# Side-chain edits in a nanobody against PilT

The target was the twitching motility protein PilT from the Terrabacteria group, possibly a single domain of it. The binding site combined helical surfaces with neighboring loops and a little strand, and offered both nonpolar and charged side chains.

Target sequence: MSKQEIVYNVKEEIAMIQIIVGAKGKGKTKILIDKANSEIGAVKGNVFYLDKSNKIMYELNNKIRLINVKDYCIETPKEFIGFVCGLIAANHDLQKIYLDSFMKIACTCQEDISDVLDKIEMISTKFQVDFIISISINENDLPDTKKQNVIVAL

Starting nanobody sequence: EVQLVESGGGVVQPGRSLRLSCAASGFYLRIYDMHWVRQAPGKGLEWIGWIRPRGKTGYNPSLKSLVTISRDDSTNTLYLQMNSLRAEDTAIYYCAKDDTGASGRYLVYWGKGTLVTVSS

This is the structural model for those sequences.
């Protein structure tokens, strides 16, 4: 068994969506950037990082494509989902998408976030794309069905 | 740059306990699944167990009662506690960072390993 395959038969099913939660200013973006930079060496396909601005451009490895969602006239959750599907459709080897400032880029709020996360999860499963998502809420306010996907609560 | 350095290996007598360390740099242990894996002389790789970001652990059923994985986030160090050591536990012990995702299951970043020899 190769080093790359050794854990296949004994490991719990890996969640395709990973969530970082915490109040604004608690360090979620730092964690997300560090995670993206440390993962890029293990990814064979393309990696996108979606954010509300270009502010972090110089903190990301240059193999990671930073997209400022605000440049593309996205004003509703349905438009955001369409944009994500469009990225996947246009990039056949897209493997990971990092979503920073999730509620702002997806144009959603705490009360409506469950529907958007459900659609992201469906997309992740259907197209085999990992999503790592930073959300500015407390873990207790995350929908119960998504709490199992939390990797960090700040 | 991602680096993993195992330490704490050496010669120990059967029945004794030993704690191995894995110092990580270039990333935060607390946000990754981390693994311990060993390779006995002339044998294939054997998975020992893992620890998840939120502290849940899982172990190879054949080793479950003998090992404990823990982590110190303040020093970014992973540990393997091994008890009641036997001659068959003689192996090189590796820690590995889990970069497995939906597209594949990969342990790409490994340490160089630390040798544990259990002998009288």
């Amino acid at each position: 068994m190769s080093k790359q395959e050794i854990v296949y038969n004994v490991k719990e099913e890996i969640a395709m969506i990973q969530i970082i939660v915490g109040a604004k200013g608690k360090g979620k973006t730092k964690i997300l950037i560090d995670k993206a930079n440390s993962e890029i060496g293990a990814v064979k396909g393309n990696v996108f990082y979606l954010d509300k601005s270009n502010k972090i451009m110089y903190e990301l490895n240059n193999k990671i494509r930073l997209i400022n969602v605000k440049d593309y006239c996205i004003e509703t959750p349905k438009e955001f989902i369409g944009f994500v599907c469009g990225l996947i459709a246009a990039n056949h080897d897209l493997q990971k998408i990092y979503l920073d400032s999730f509620m702002k880029i997806a144009c959603t709020c705490q009360e409506d976030i469950s529907d958007v996360l459900d659609k992201i999860e469906m997309i992740s499963t259907k197209f085999q794309v990992d999503f790592i998502i930073s959300i500015s809420i407390n873990e207790n306010d995350l929908p119960d069905t998504k709490k199992q996907n939390v990797i960090v609560a700040l | 740059e991602v680096q993993l350095v195992e330490s704490g290996g050496g010669v120990v007598q059967p029945g004794r306990s030993l704690r191995l360390s894995c110092a990580a740099s270039g990333f935060y242990l607390r946000i990754y699944d981390m693994h311990w894996v060993r390779q006995a002389p002339g044998k294939g790789l054997e998975w020992i167990g893992w620890i998840r970001p939120r502290g849940k652990t899982g172990y190879n059923p054949s080793l479950k009662s003998l090992v404990t994985i823990s982590r110190d986030d303040s020093t970014n160090t992973l540990y393997l506690q091994m008890n009641s050591l036997r001659a068959e536990d003689t192996a090189i012990y590796y820690c590995a960072k889990d970069d497995t995702g939906a597209s594949g299951r990969y342990l790409v970043y490994w340490g160089k390993g630390t040798l544990v020899t259990v002998s009288s």

Every statement about binding here came from a computed assessment of the interface, and the structures too were predicted, not measured. Each variant was compared with its parent, the best design up to that point. All edits were in the nanobody, and numbering is sequential along each chain, without an antibody scheme.

## 1. Tyr109Asn

Tyr109 in CDR3 only grazed target Ser38, Gly41 and Ala42. With asparagine there, the variant was a poorer predicted binder, and its pose was uncertain. Such faint contacts hardly explained the loss, though the ring may have supported the loop.

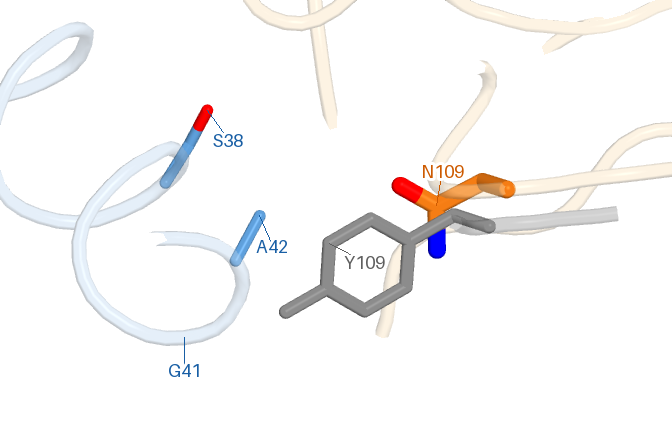
Tyr109Asn is shown with the old side chain gray, the new one orange and target Ser38, Gly41 and Ala42 blue. Dashes in these pictures mark polar contacts in a single prediction; the text follows the consensus of the predictions, so the two can differ.

## 2. Arg105Ser

Arg105 in CDR3 hydrogen-bonded to the backbone of target Tyr8 and lay against Tyr8 and Ile14. Serine brought a large predicted gain, and this variant became the parent.

Ser105 merely brushed target Val7. Binder Val2 gained contact with target Ser38, while binder Ile31 lost its backbone hydrogen bond to target Lys35. Removing a bulky, charged side chain may have let the nanobody settle more comfortably.

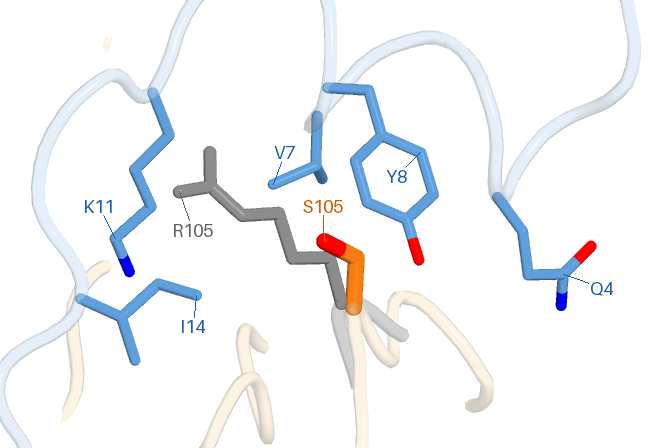
Arg105Ser is shown beside target Gln4, Val7, Tyr8, Lys11 and Ile14.

## 3. Leu107Ala

Leu107 in CDR3 rested against target Val7. Shortening it to alanine made the modelled interaction much weaker. No reliable pose emerged, and a methyl group was probably too small to cover this nonpolar patch.

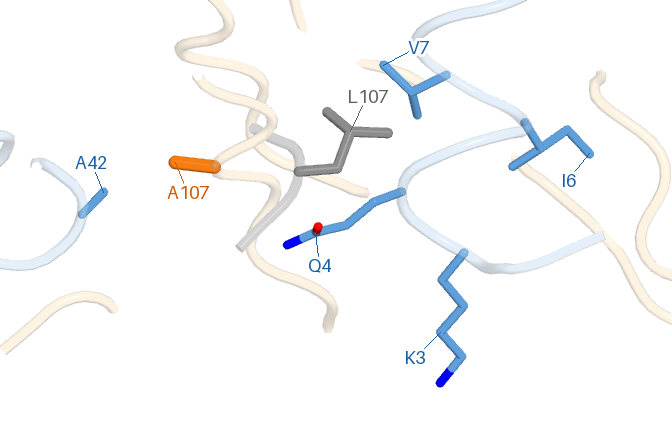
Leu107Ala appears with target Lys3, Gln4, Ile6, Val7 and Ala42.

## 4. Leu107Met

The same leucine, still against target Val7, was next changed to methionine. The edit was computed to be unfavorable. Met107 only skimmed target Gln4. Binder His35 and Asp98 now met target Val7, but binder Thr100 lost target Ile14. Leucine's branched shape apparently mattered as well as its bulk.

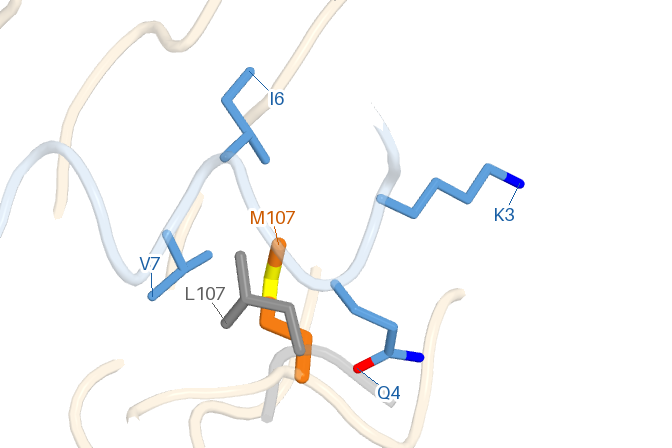
Leu107Met appears with target Lys3, Gln4, Ile6 and Val7.

## 5. Ile31Thr

Binder Ile31 in CDR1 touched the target's Ile31, Lys35 and Val152. The threonine variant was a better predicted binder and became the parent, retaining Ser105.

Thr31 kept the contact with target Lys35 and restored the backbone hydrogen bond to it, while binder Leu45 gained contact with target Ile6. The smaller side chain perhaps allowed a better backbone approach, outweighing the lost nonpolar contacts.

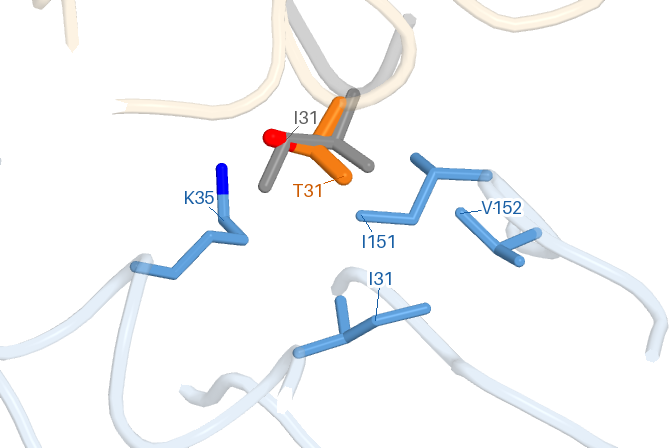
Binder edit Ile31Thr is drawn with target Ile31, Lys35, Ile151 and Val152.

## 6. Phe27Lys

Phe27 in CDR1 made only glancing contact with target Ser38. Lysine caused a large predicted loss, and the complex could not be placed with confidence. The lost contact was too faint to explain this, but an aromatic ring here often braces CDR1 from within.

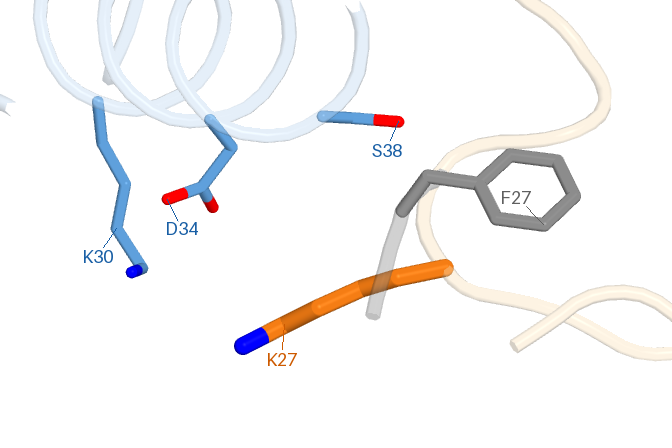
Phe27Lys is shown near target Lys30, Asp34 and Ser38.

## 7. Asp33Arg

Asp33 in CDR1 formed a salt bridge with target Lys11. When arginine reversed the charge, the modelled interaction got weaker. Arg33 scarcely reached target Val10 and Glu12, and binder Asp98 also lost its bridge to target Lys11. Target Glu12 gained packing from binder Trp50 and a salt bridge from binder Arg52, apparently too little to replace the acids around the lysine.

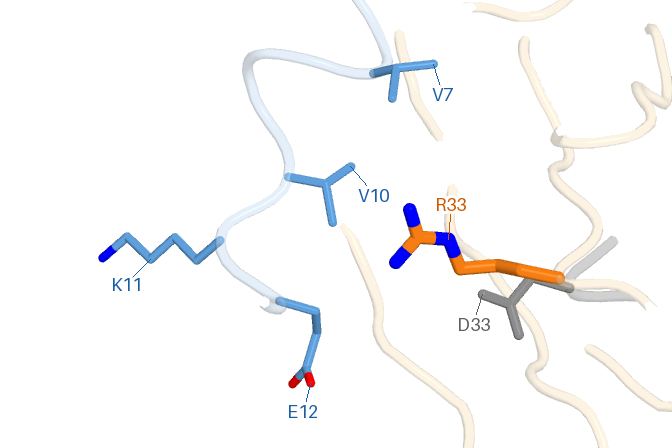
Asp33Arg is drawn with target Val7, Val10, Lys11 and Glu12.

## 8. Pro53Met

Pro53 in CDR2 sat against target Ile151. Methionine made the variant a far poorer predicted binder, with no dependable pose. Proline probably supplied both a compact nonpolar surface and a backbone constraint that flexible methionine lacked.

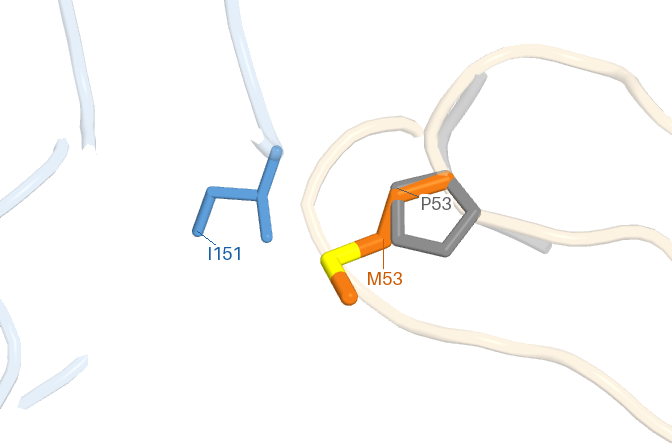
Pro53Met is shown beside target Ile151.

## 9. Arg54Asn

Arg54 in CDR2 formed a salt bridge with target Glu139 and lay along target Val150 and Ile151. Asparagine was computed to be strongly unfavorable, and its contacts remained uncertain. A short, neutral amide presumably replaced neither arginine's charge nor its long aliphatic stem.

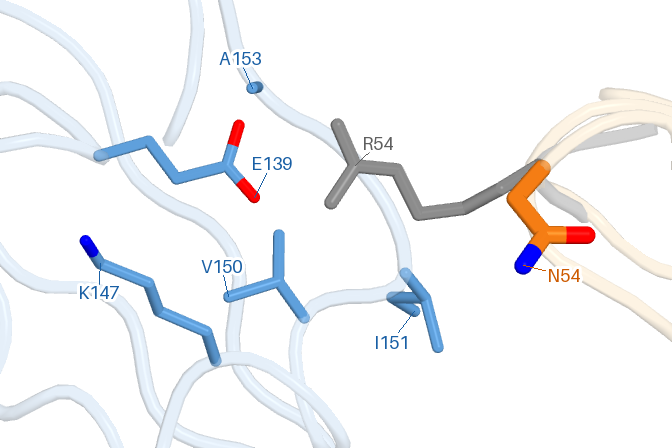
Arg54Asn is laid onto the parent's pose beside target Glu139, Lys147, Val150, Ile151 and Ala153.

## 10. Asp99Leu

Asp99 in CDR3 touched target Ala42 and lay near the like charge of target Glu39. Substituting leucine gave a predicted loss.

Leu99 packed against target Glu39, but binder Tyr32 lost its hydrogen bond to the backbone of target Lys35. Binder Val37 and Ser103 also lost packing against target Ile6 and Gln95, respectively. Any relief of repulsion seemed to be outweighed by shifts elsewhere.

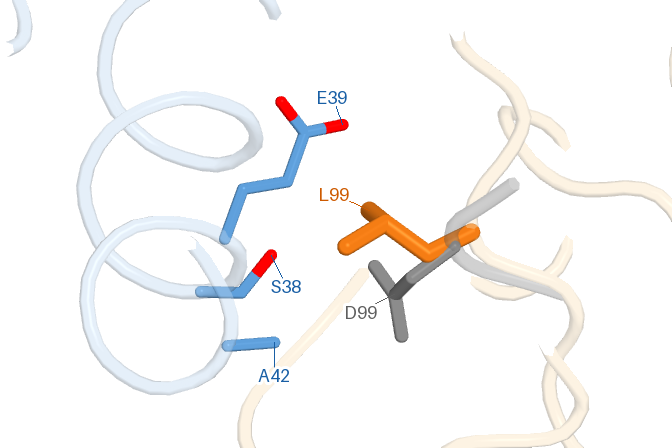
Asp99Leu appears with target Ser38, Glu39 and Ala42.

## 11. Asp33Glu

Asp33, the salt-bridge partner of target Lys11, was lengthened by one methylene group to glutamate. The modelled interaction became much weaker, and no trustworthy pose was obtained. Together with the arginine variant, this suggested that the position needed both negative charge and short reach.

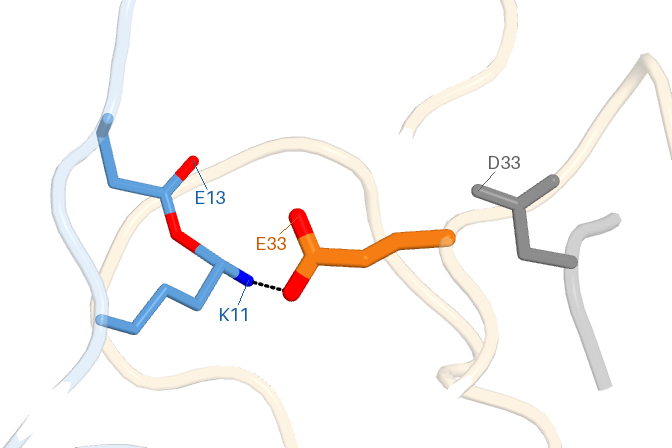
Asp33Glu is drawn with target Lys11 and Glu13.

## 12. Tyr106Val

Tyr106 in CDR3 lay across target Gln4 and Val7. The valine variant was a poorer predicted binder. Val106 kept only marginal contact with target Gln4, probably because it could not span the helical turn that the ring had covered.

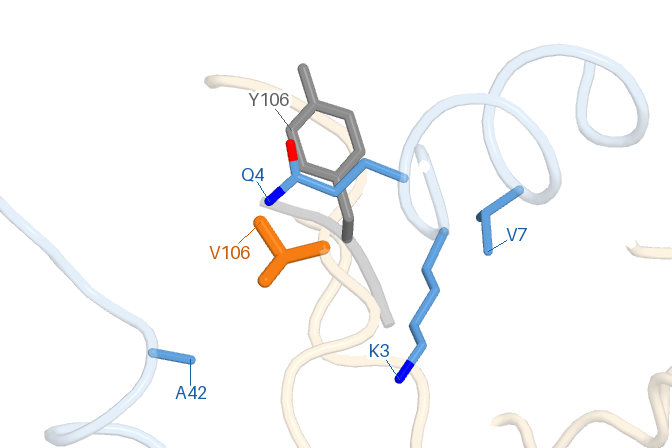
Tyr106Val is shown near target Lys3, Gln4, Val7 and Ala42.

## 13. Tyr32Asp

Tyr32 in CDR1 packed against target Lys35 and Glu39 and hydrogen-bonded to the target's Ser38, Glu39 and Lys35 backbone. A large predicted loss followed the edit to aspartate, leaving the pose unresolved. The edit removed the ring and probably put a negative charge close to target Glu39.

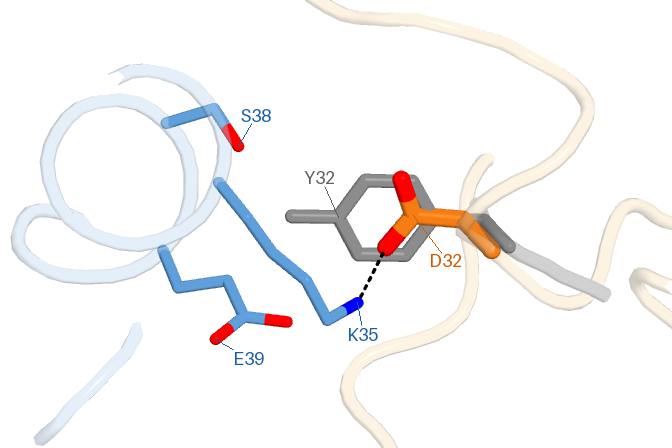
Tyr32Asp appears with target Lys35, Ser38 and Glu39.

## 14. Asp98Glu

Asp98 in CDR3 also formed a salt bridge with target Lys11. Extending it to glutamate was computed to be highly unfavorable, and the model settled on no clear arrangement. As at binder position 33, the exact placement of the carboxylate appeared to matter.

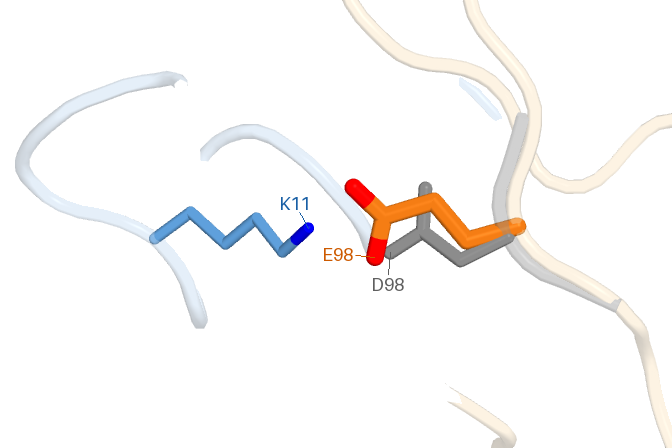
Asp98Glu is laid onto the parent's pose beside target Lys11.

## 15. Tyr28Arg

Tyr28 in CDR1 hydrogen-bonded to target Lys30 and leaned on target Ile31 and Asp34. Arginine produced a far poorer predicted binder whose placement was unreliable. Loss of the aromatic face, and a positive charge near target Lys30, may both have contributed.

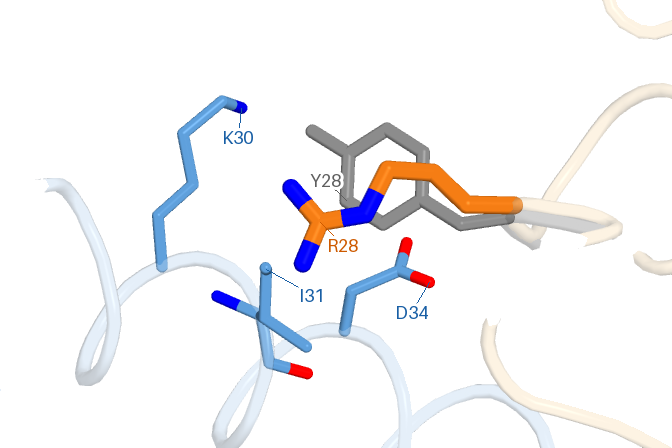
Tyr28Arg is drawn with target Lys30, Ile31 and Asp34.

## 16. Lys97Arg

Lys97 in CDR3 donated a hydrogen bond to the backbone of target Ser38. With arginine, the modelled interaction got stronger, and the edit joined Ser105 and Thr31 in a new parent.

Arg97 kept that bond and added packing and a side-chain hydrogen bond with the same serine. Its broad guanidinium group probably engaged the site more fully, although binder Tyr32 lost its bond to the backbone of target Lys35.

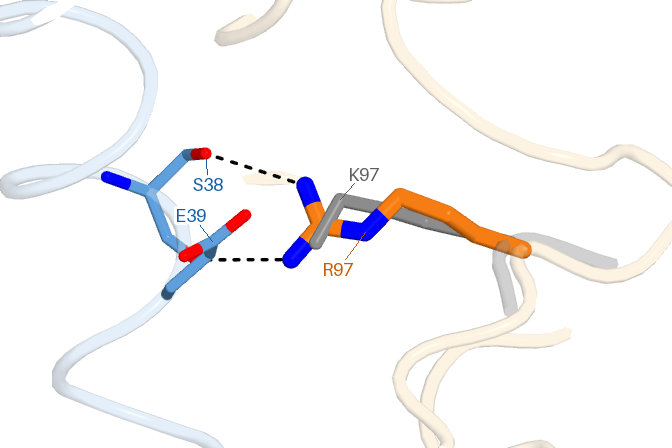
Lys97Arg is shown beside target Ser38 and Glu39.

## 17. Asp99Ser

In this parent, Asp99 rested on target Ala42. Changing it to serine led to a predicted loss. Ser99 hardly reached that alanine, binder Ser105 lost a hydrogen bond to its backbone, and binder Thr100 and Tyr106 lost contact with target Val7. Since leucine had also disturbed other contacts, aspartate may have helped to organize CDR3.

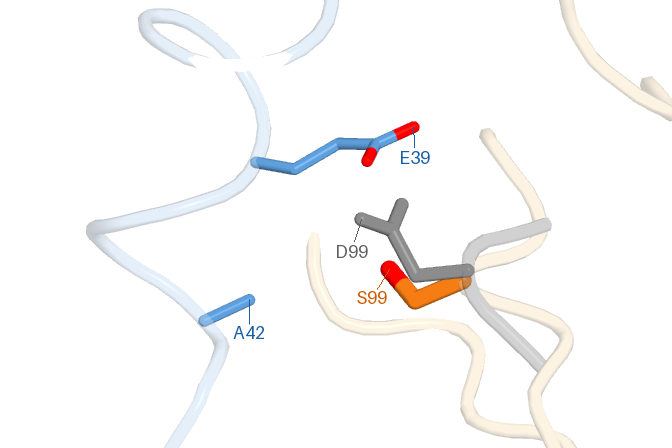
Asp99Ser appears with target Glu39 and Ala42.

## The resulting design and the target's preferences

The best design combined Arg105Ser, Ile31Thr and Lys97Arg. It was a far better predicted binder than the starting nanobody, and its interface was modelled with confidence.

Final sequence: EVQLVESGGGVVQPGRSLRLSCAASGFYLRTYDMHWVRQAPGKGLEWIGWIRPRGKTGYNPSLKSLVTISRDDSTNTLYLQMNSLRAEDTAIYYCARDDTGASGSYLVYWGKGTLVTVSS

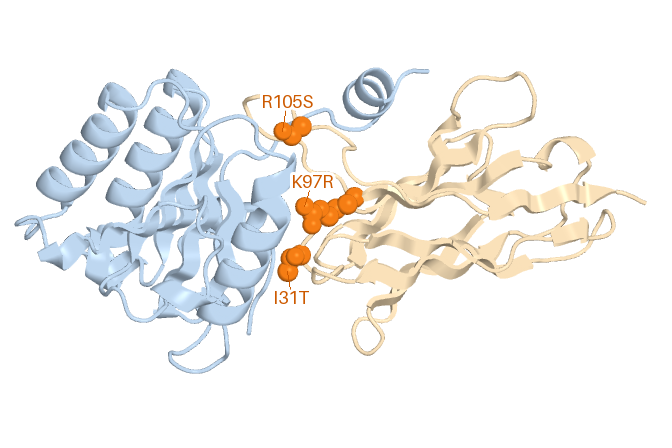
The final complex is shown with the target pale blue, the binder pale orange and side chains that differ from the start as orange spheres.

The predictions favored short acidic side chains at binder positions 33 and 98, paired with target Lys11, and Tyr106 and Leu107 covering target Val7. Along the target helix from Lys30 to Ala42, they favored the binder's aromatic Tyr28 and Tyr32, small Thr31 and hydrogen-bonding Arg97. In CDR2, they favored compact Pro53 against target Ile151 and long, positive Arg54 reaching target Glu139.

Serine was preferred to bulky arginine at binder position 105, while Phe27, Asp99 and Tyr109 were best retained despite their modest contacts. The predictions argued against lengthening the salt-bridging aspartates, reversing the charge at position 33, trimming nonpolar contacts around target Val7, or trading the CDR1 aromatic rings for charged side chains.